A binder for Protein OR38 from Thermotoga maritima has to cover a helical surface of mixed chemistry, where aliphatic and aromatic side chains lie among acids, bases and histidines. The problem is to bury the nonpolar groups without leaving the polar ones short of water or a partner. Every structure and effect described here comes from computational prediction, and none has been confirmed by experiment.

Target sequence: MGSHQEYIKKVTDELKELIQNVNDDIKEVEKNPEDMEYWNKIYRLVHTMKEITETMGFSSVAKVLHTIMNLVDKMLNSEIKITSDLIDKVKKKLDMVTRELDKKVSGSYLVPR

Starting binder sequence: SEELEKLLERLEELEEEFAEIIQELFRVGRRYLAVSDDDVEELEEIFREEKELKRKYKEVAARYEEVAARL

Modelled complex:
């Protein structure tokens, strides 16, 4: 029981590090939206997070990450115009992922006295 | 009972397998982040390892549920 809670917390912390890396890369594409090297890094980070969350059964989180992947894929393939509004939507979805991950930690952890 | 303790021990072993598989998925993800788009052989290896780790996780999860059902 205690090791399960520690495990979920550890995985969530590593996922949040990946989210921070995505946020850092987003700052770079805000400066130069056509920098496809940074969009490719964002795609790969989000792909990794989606695979891990899907594997662990965090289905709602994995779905949001998959949506982000699809949006970024379209940017990489020039299928949509990259705008500040679209970048803001990606940022909002990442915030949603963070909140859902926090729920996984809270829901798996109760410490009675 | 001795049977209950053996079942709990098997669940703990399976939980350790879960943790190991997820750590490997993070490691594969770091390789993916670093690899060049031109390195087709490494990309293929990364995706092959990712797929195998996901398959192993599902197998361990099935064994976990079988053992848990005996409690």
């Amino acid at each position: 029981m205690g090791s399960h809670q520690e495990y979920i917390k550890k995985v969530t912390d590593e996922l949040k590090e990946l989210i921070q890396n995505v946020n850092d890369d987003i700052k770079e594409v805000e400066k130069n939206p056509e920098d496809m090297e940074y969009w490719n890094k964002i795609y790969r980070l989000v792909h990794t997070m989606k695979e891990i969350t899907e594997t662990m059964g965090f289905s709602s989180v994995a779905k949001v990450l998959h949506t982000i992947m699809n949006l970024v894929d379209k940017m990489l393939n020039s299928e949509i115009k990259i705008t500040s509004d679209l970048i803001d939507k990606v940022k909002k979805k990442l915030d949603m992922v963070t909140r859902e991950l926090d729920k996984k930690v809270s829901g798996s952890y109760l410490v009675p006295r | 009972s001795e049977e209950l303790e053996k079942l709990l021990e098997r669940l703990e072993e399976l939980e350790e397998e879960f943790a190991e598989i997820i750590q490997e998925l993070f490691r594969v993800g770091r390789r993916y982040l670093a690899v060049s788009d031109d390195d087709v052989e490494e990309l293929e290896e990364i995706f092959r390892e990712e797929k195998e780790l996901k398959r192993k996780y599902k197998e361990v999860a099935a064994r976990y549920e079988e053992v848990a059902a005996r409690l």

The binder is a 71-residue minibinder that meets the target with two helices and the loop between them. Each mutant is compared with the parent sequence, meaning the best design found up to that point. Substitutions always refer to the binder.

The first mutant combines L8->Y and I22->V, both in helix 1, and comes out far ahead in the prediction. Position 8 makes no lasting contact with the target in either form. Binder I22 rests against target Y7, V11 and M56, whereas valine, one carbon smaller, keeps V11 and M56. The shorter branched side chain may let the helix seat more comfortably, although the share of each substitution is unknown. This mutant becomes the parent sequence.

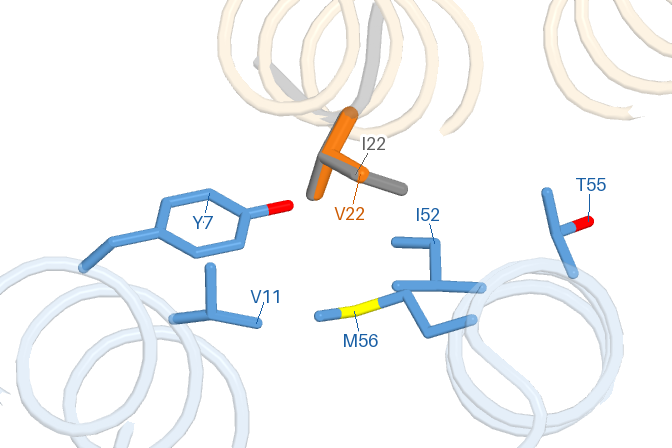
I22->V, with the old side chain in gray, the new one in orange, and target Y7, V11, I52, T55 and M56 in blue. Each close-up shows one of several predicted models, with close polar atoms joined by dashes; the discussion ignores those that don't recur across predictions.

With E12->D and E15->I in helix 1, the predicted effect is positive. Position 12 trades contact with target M1 for a hydrogen bond to target S3. At position 15, a glutamate with no regular partner gives way to an isoleucine lying against target S3, H4 and Y7. Binder F18 and V22 also touch target Y7 in this model, and binder Y57 gains a hydrogen bond to it. Better enclosure of that ring is a plausible source of the gain. Both substitutions join the parent sequence.

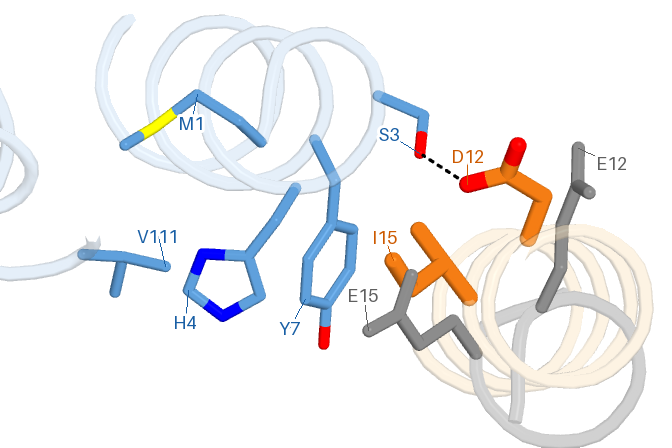
E15->I and E12->D near target M1, S3, H4 and Y7.

L25->V in helix 1 with K54->A in helix 2 is predicted to be strongly deleterious. Valine keeps the leucine's contacts with target I52 and T55 and adds E51. Alanine, however, gives up the lysine's salt bridges to target E51 and E54 and its contact with T55. Leaving these acids without a nearby positive charge probably costs something, though the shorter side chain at 25 may contribute. The parent sequence is retained.

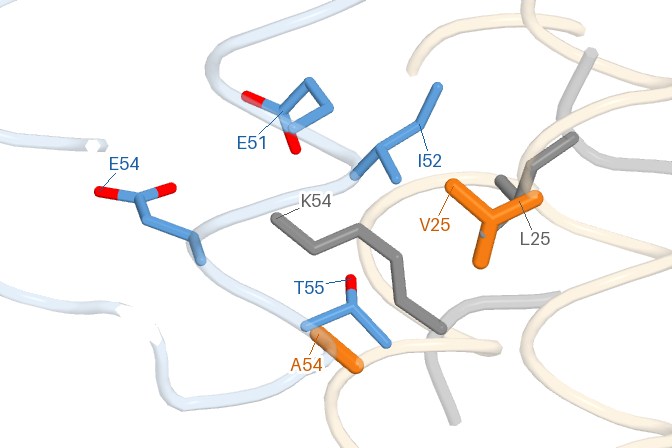
L25->V and K54->A beside target E51, I52, E54 and T55.

A mutant carrying A19->R in helix 1 and Y57->F in helix 2 comes out behind in the prediction. Arginine touches target Y7 much as alanine does. Phenylalanine lacks the hydroxyl that bonds to Y7, and it loses target M56 while keeping T55. Binder D12 and I15 also part from target S3, so either substitution may be loosening this end of the interface. Neither is kept.

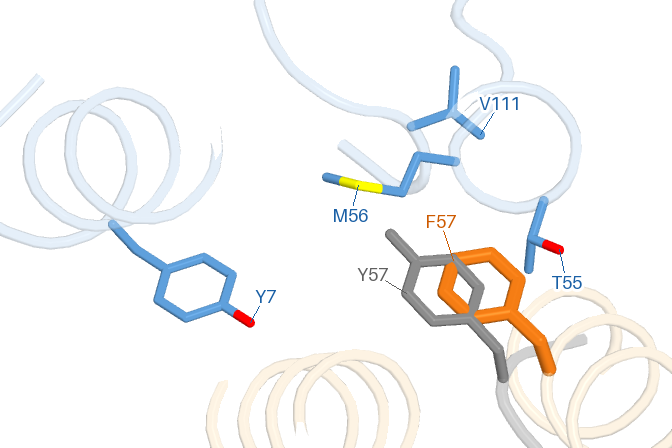
Y57->F among target Y7, T55, M56 and V111.

For Q23->E with G29->L, both in helix 1, the predicted effect is negative. Glutamine hydrogen-bonds to target E14, which glutamate, an acid facing another acid, does not. Leucine reaches target T48 and I52 where glycine only grazes T48, but binder F26, L33 and E50 each lose a contact. The added bulk may nudge the helices apart, and a new salt bridge from binder R30 to target E14 does not rescue the mutant.

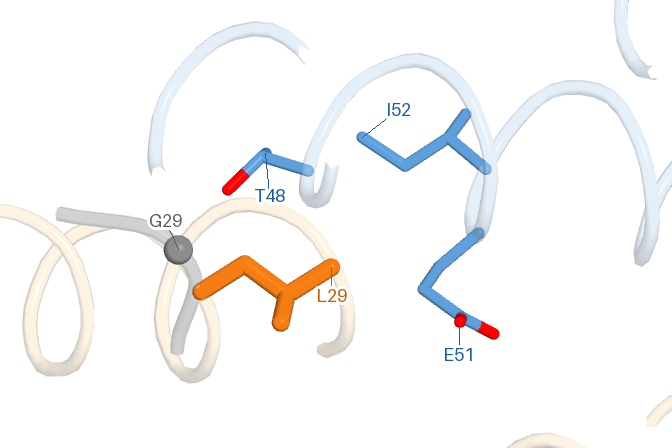
G29->L next to target T48, E51 and I52.

Introducing V22->Y in helix 1 and V35->W in the loop puts the mutant far behind in the prediction. Tyrosine keeps the valine's contacts with target Y7, V11 and M56 and adds I52. Tryptophan preserves the backbone hydrogen bond to target R44 and leans on that residue, while binder D37 loses its salt bridge to it. Extra contacts evidently do not guarantee a better fit, and either ring may crowd its surroundings. The parent sequence stands.

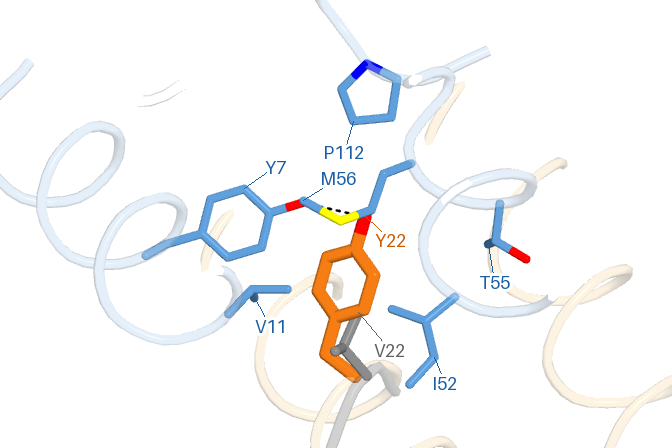
V22->Y with target Y7, V11, I52, T55 and M56.

The pair A19->G and V35->A is predicted to be neutral. Glycine in helix 1 only brushes target Y7, which the alanine contacts more fully. In the loop, the hydrogen bond to target R44 survives, as expected for a bond made by the backbone. Neither original side chain appears essential, but the mutant offers no clear gain and is not adopted.

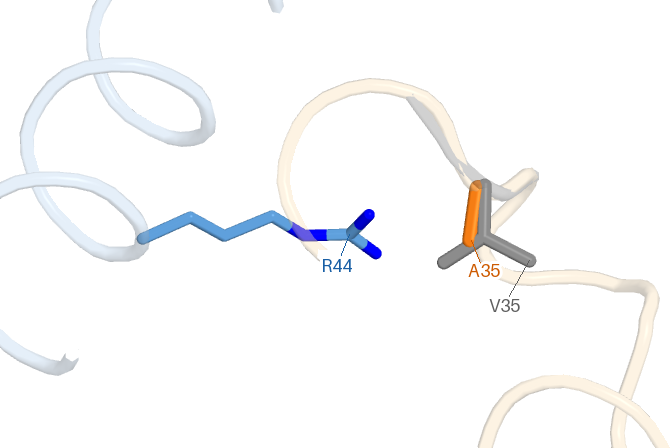
V35->A beside target R44.

F18->L in helix 1 together with E50->H in helix 2 has a negative predicted effect. Leucine still touches target Y7. Histidine replaces the glutamate's close approach to target E51, a like charge, with a hydrogen bond, but it loses both the hydrogen bond and the packing with target H47. Binder K54 also loses its salt bridge to target E54. Holding H47 may matter more than relieving the repulsion, although the missing ring at 18 could share the cost.

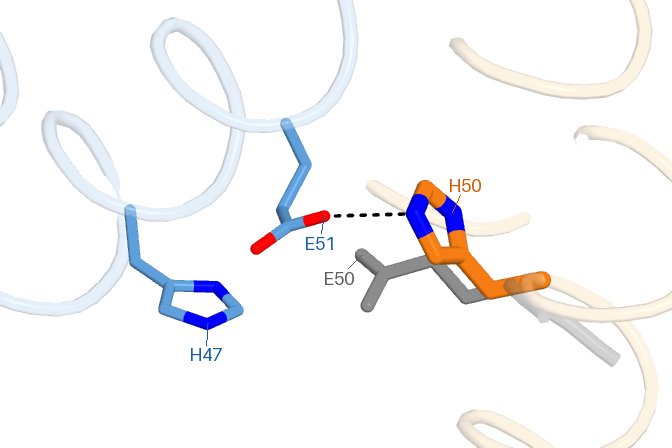
E50->H facing target H47 and E51.

The mutant with V22->E and E50->K falls far behind in the prediction. No reliable arrangement of the complex emerges, so the new contacts cannot be described. In the parent sequence, V22 sits among target Y7, V11 and M56, where a carboxylate would probably be costly to bury. Lysine at 50 also removes the acid that bonds to target H47. Both substitutions are discarded.

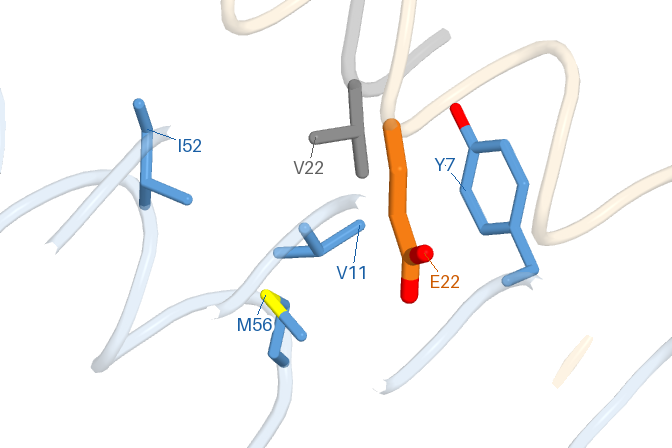
V22->E shown with target Y7, V11, I52 and M56.

Combining L25->A in helix 1 with D37->S in the loop is predicted to be deleterious. Alanine keeps target T55 but no longer reaches I52. Serine forfeits the aspartate's salt bridge and only skims target R44. The mutant thus loses both a nonpolar contact and a charge pair, either of which could explain the result, and the parent sequence is unchanged.

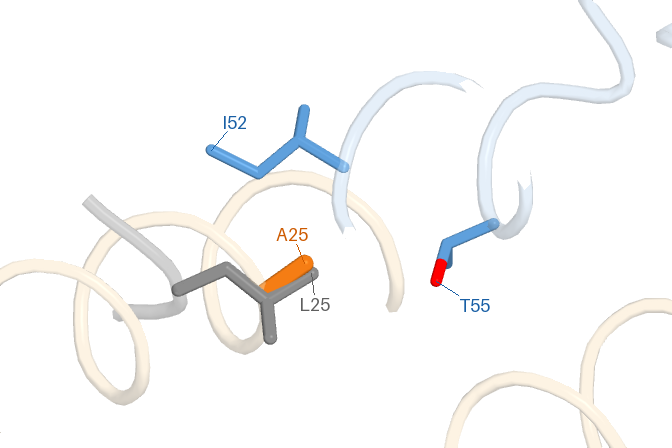
L25->A opposite target I52 and T55.

With F26->K in helix 1 and F47->V in helix 2, the mutant comes out about level in the prediction. Binder F26 spans target V11, E14, L15, L18 and I52, whereas lysine contacts only E14, forming a salt bridge. Valine at 47 loses a marginal contact with target H47. The new charge pair may offset the lost packing, but the contacts do not fully explain so little change. The parent sequence keeps both phenylalanines.

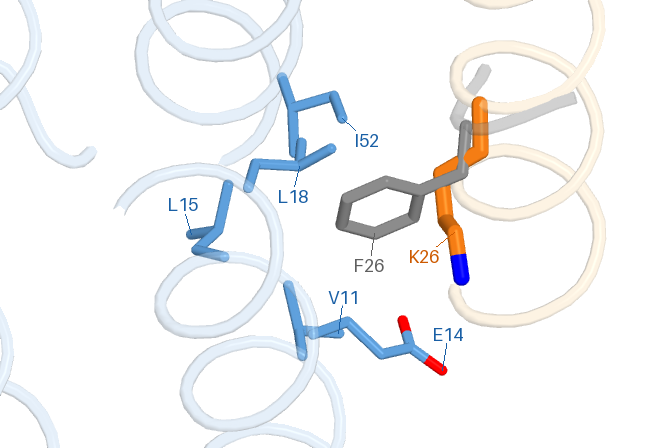
F26->K among target V11, E14, L15, L18 and I52.

The predicted effect of F18->M with Y32->K, both in helix 1, is negative. Methionine makes only glancing contact with target Y7. Lysine keeps the backbone hydrogen bond to target R44 and bonds to H47, but it lacks the tyrosine's packing against both, and binder E50 loses its hold on H47. Flexible chains seem to be poor replacements for one or both of these rings, and neither is carried forward.

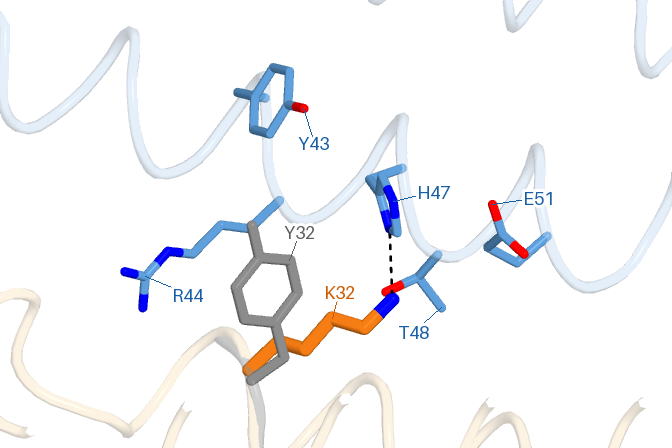
Y32->K near target Y43, R44, H47, T48 and E51.

Pairing I15->D in helix 1 with E50->Q in helix 2 leaves the mutant behind in the prediction. Aspartate hydrogen-bonds to target H4 but gives up the isoleucine's contacts with S3 and Y7. Glutamine, though close to glutamate in shape, loses the hydrogen bond to target H47 and only grazes H47 and E51. The result is consistent with a preference for nonpolar bulk at 15, an acid at 50, or both.

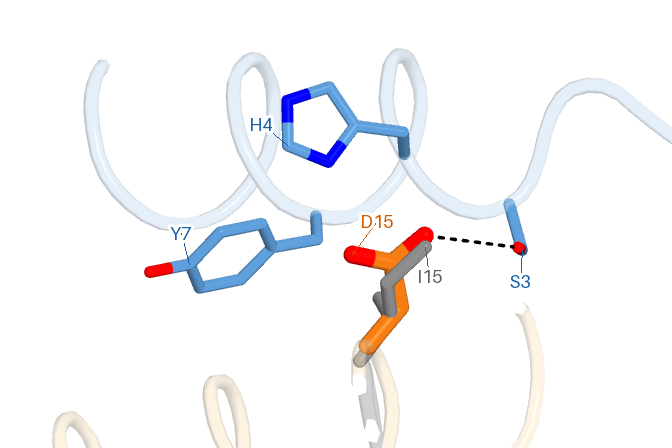
I15->D beside target S3, H4 and Y7.

F18->V and L25->R, both in helix 1, are together predicted to be deleterious. Valine leaves target Y7 and makes only faint contact with T55, L110 and V111. Arginine forms a salt bridge with target E51 and a hydrogen bond with T55, but abandons I52. The binder shifts on the target, and its I15 loses target S3 and Y7. The new polar bonds apparently fail to make up for the original packing, and the parent sequence stays.

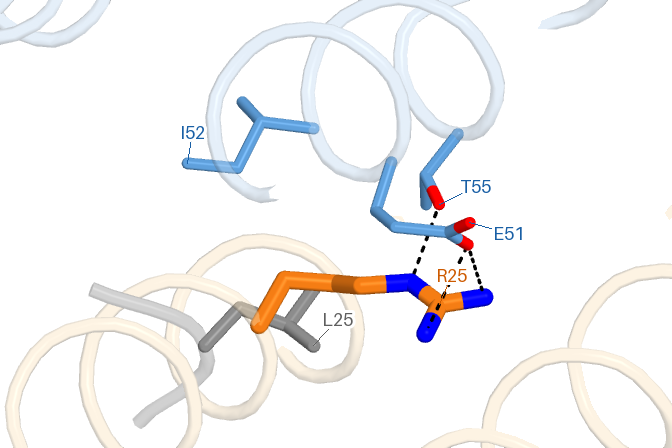
L25->R with target E51, I52 and T55.

A mutant bearing Q23->K in helix 1 and E50->K in helix 2 comes out behind in the prediction. Each lysine might be expected to pair with a target acid, E14 and E51 respectively, yet neither does. The hydrogen bonds to target E14 and H47 disappear, as does the salt bridge from binder K54 to target E54. Opposite charge seems of little use without suitable geometry. Since this E50->K mutant still yields a defined complex, the earlier collapse more likely reflects V22->E.

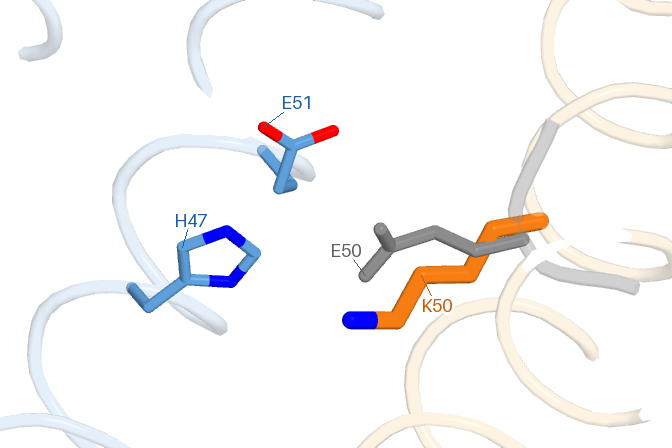
E50->K near target H47 and E51.

For Y32->D with F47->V, the predicted effect is strongly negative. Aspartate retains the backbone bond to target R44 but loses the ring's packing against R44 and H47. Binder E50 also lets go of target H47, and binder K54 loses its salt bridge to target E54. Valine at 47 again has no lasting target contact. Because it also occurs in a neutral mutant, Y32->D is the likelier cause.

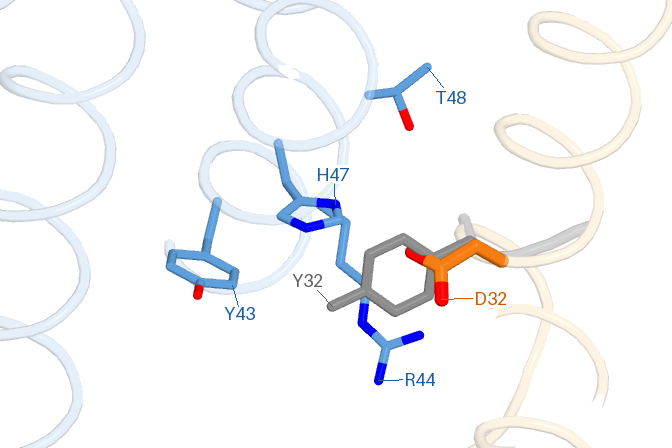
Y32->D among target Y43, R44, H47 and T48.

V22->W with Y32->R, both in helix 1, is predicted to be severely deleterious. The prediction settles on no dependable binding mode, so any explanation rests on the parent's contacts. Tryptophan may be too large for the space between target Y7, V11 and M56, while arginine would replace the ring next to target R44 with a like charge. The parent sequence is kept.

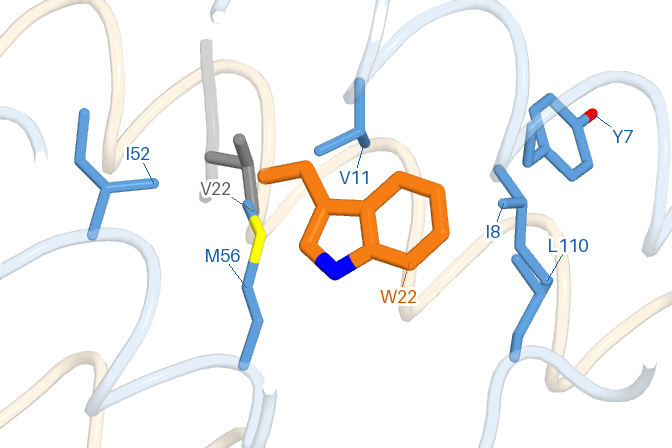
V22->W shown with target Y7, I8, V11, I52 and M56.

The combination of F18->W in helix 1 and L43->P in helix 2 comes out behind in the prediction. Tryptophan keeps target Y7 and adds P112, but binder Y57 loses its hydrogen bond to Y7. Proline removes a faint contact with target R44 and, lacking a backbone NH, may distort its helix. Either change could be responsible, and neither is retained.

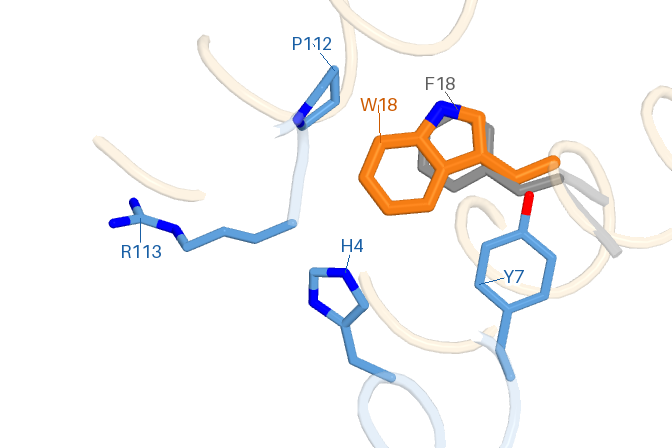
F18->W beside target H4, Y7, P112 and R113.

Substituting Y32->L in helix 1 and Y57->L in helix 2 has a large negative predicted effect. Leucine at 32 preserves the tyrosine's contacts with target R44 and H47, so these reveal no obvious defect. Leucine at 57 keeps target T55 but loses M56 and the hydrogen bond to Y7, and binder D12 and I15 part from target S3. These losses resemble those in the mutant with Y57->F, suggesting that the hydroxyl helps organize this region, though a leucine may also fit less well at 32.

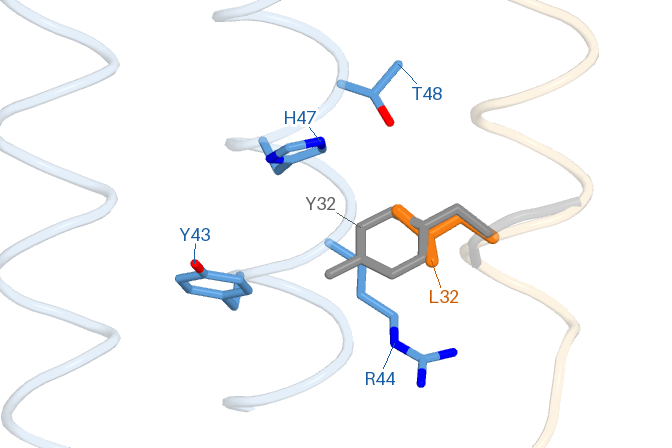
Y32->L with target Y43, R44, H47 and T48.

The best design overall is therefore the parent sequence carrying L8->Y, E12->D, E15->I and I22->V. It comes out far ahead of the starting binder in the prediction, and its interface is modelled with confidence.

Final binder sequence: SEELEKLYERLDELIEEFAEIVQELFRVGRRYLAVSDDDVEELEEIFREEKELKRKYKEVAARYEEVAARL

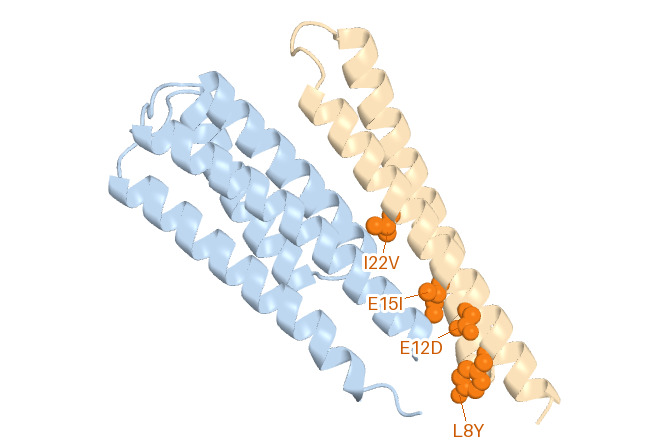
The final complex, with the target in pale blue, the binder in pale orange, and side chains that differ from the start as orange spheres.

Since every mutant carries two substitutions, the preferences at single positions remain inferences. The predictions favor a binder that encloses target Y7 with isoleucine at 15, phenylalanine at 18 and a hydrogen-bonding tyrosine at 57, while aspartate at 12 bonds to target S3. They favor a compact nonpolar residue at 22, against target V11 and M56, and leucine at 25, reaching target I52. On the polar side, they favor tyrosine at 32 against target R44 and H47, aspartate at 37 for R44, glutamate at 50 for H47, lysine at 54 for target E51 and E54, and glutamine at 23 for target E14.

Binder positions 19 and 35 appear to tolerate smaller residues, and 26 and 47 accept lysine and valine together. The predictions disfavor an acid or a large ring at 22, removal of the tyrosines at 32 and 57, and new contacts gained at the expense of the packing and hydrogen bonds around target Y7 and H47.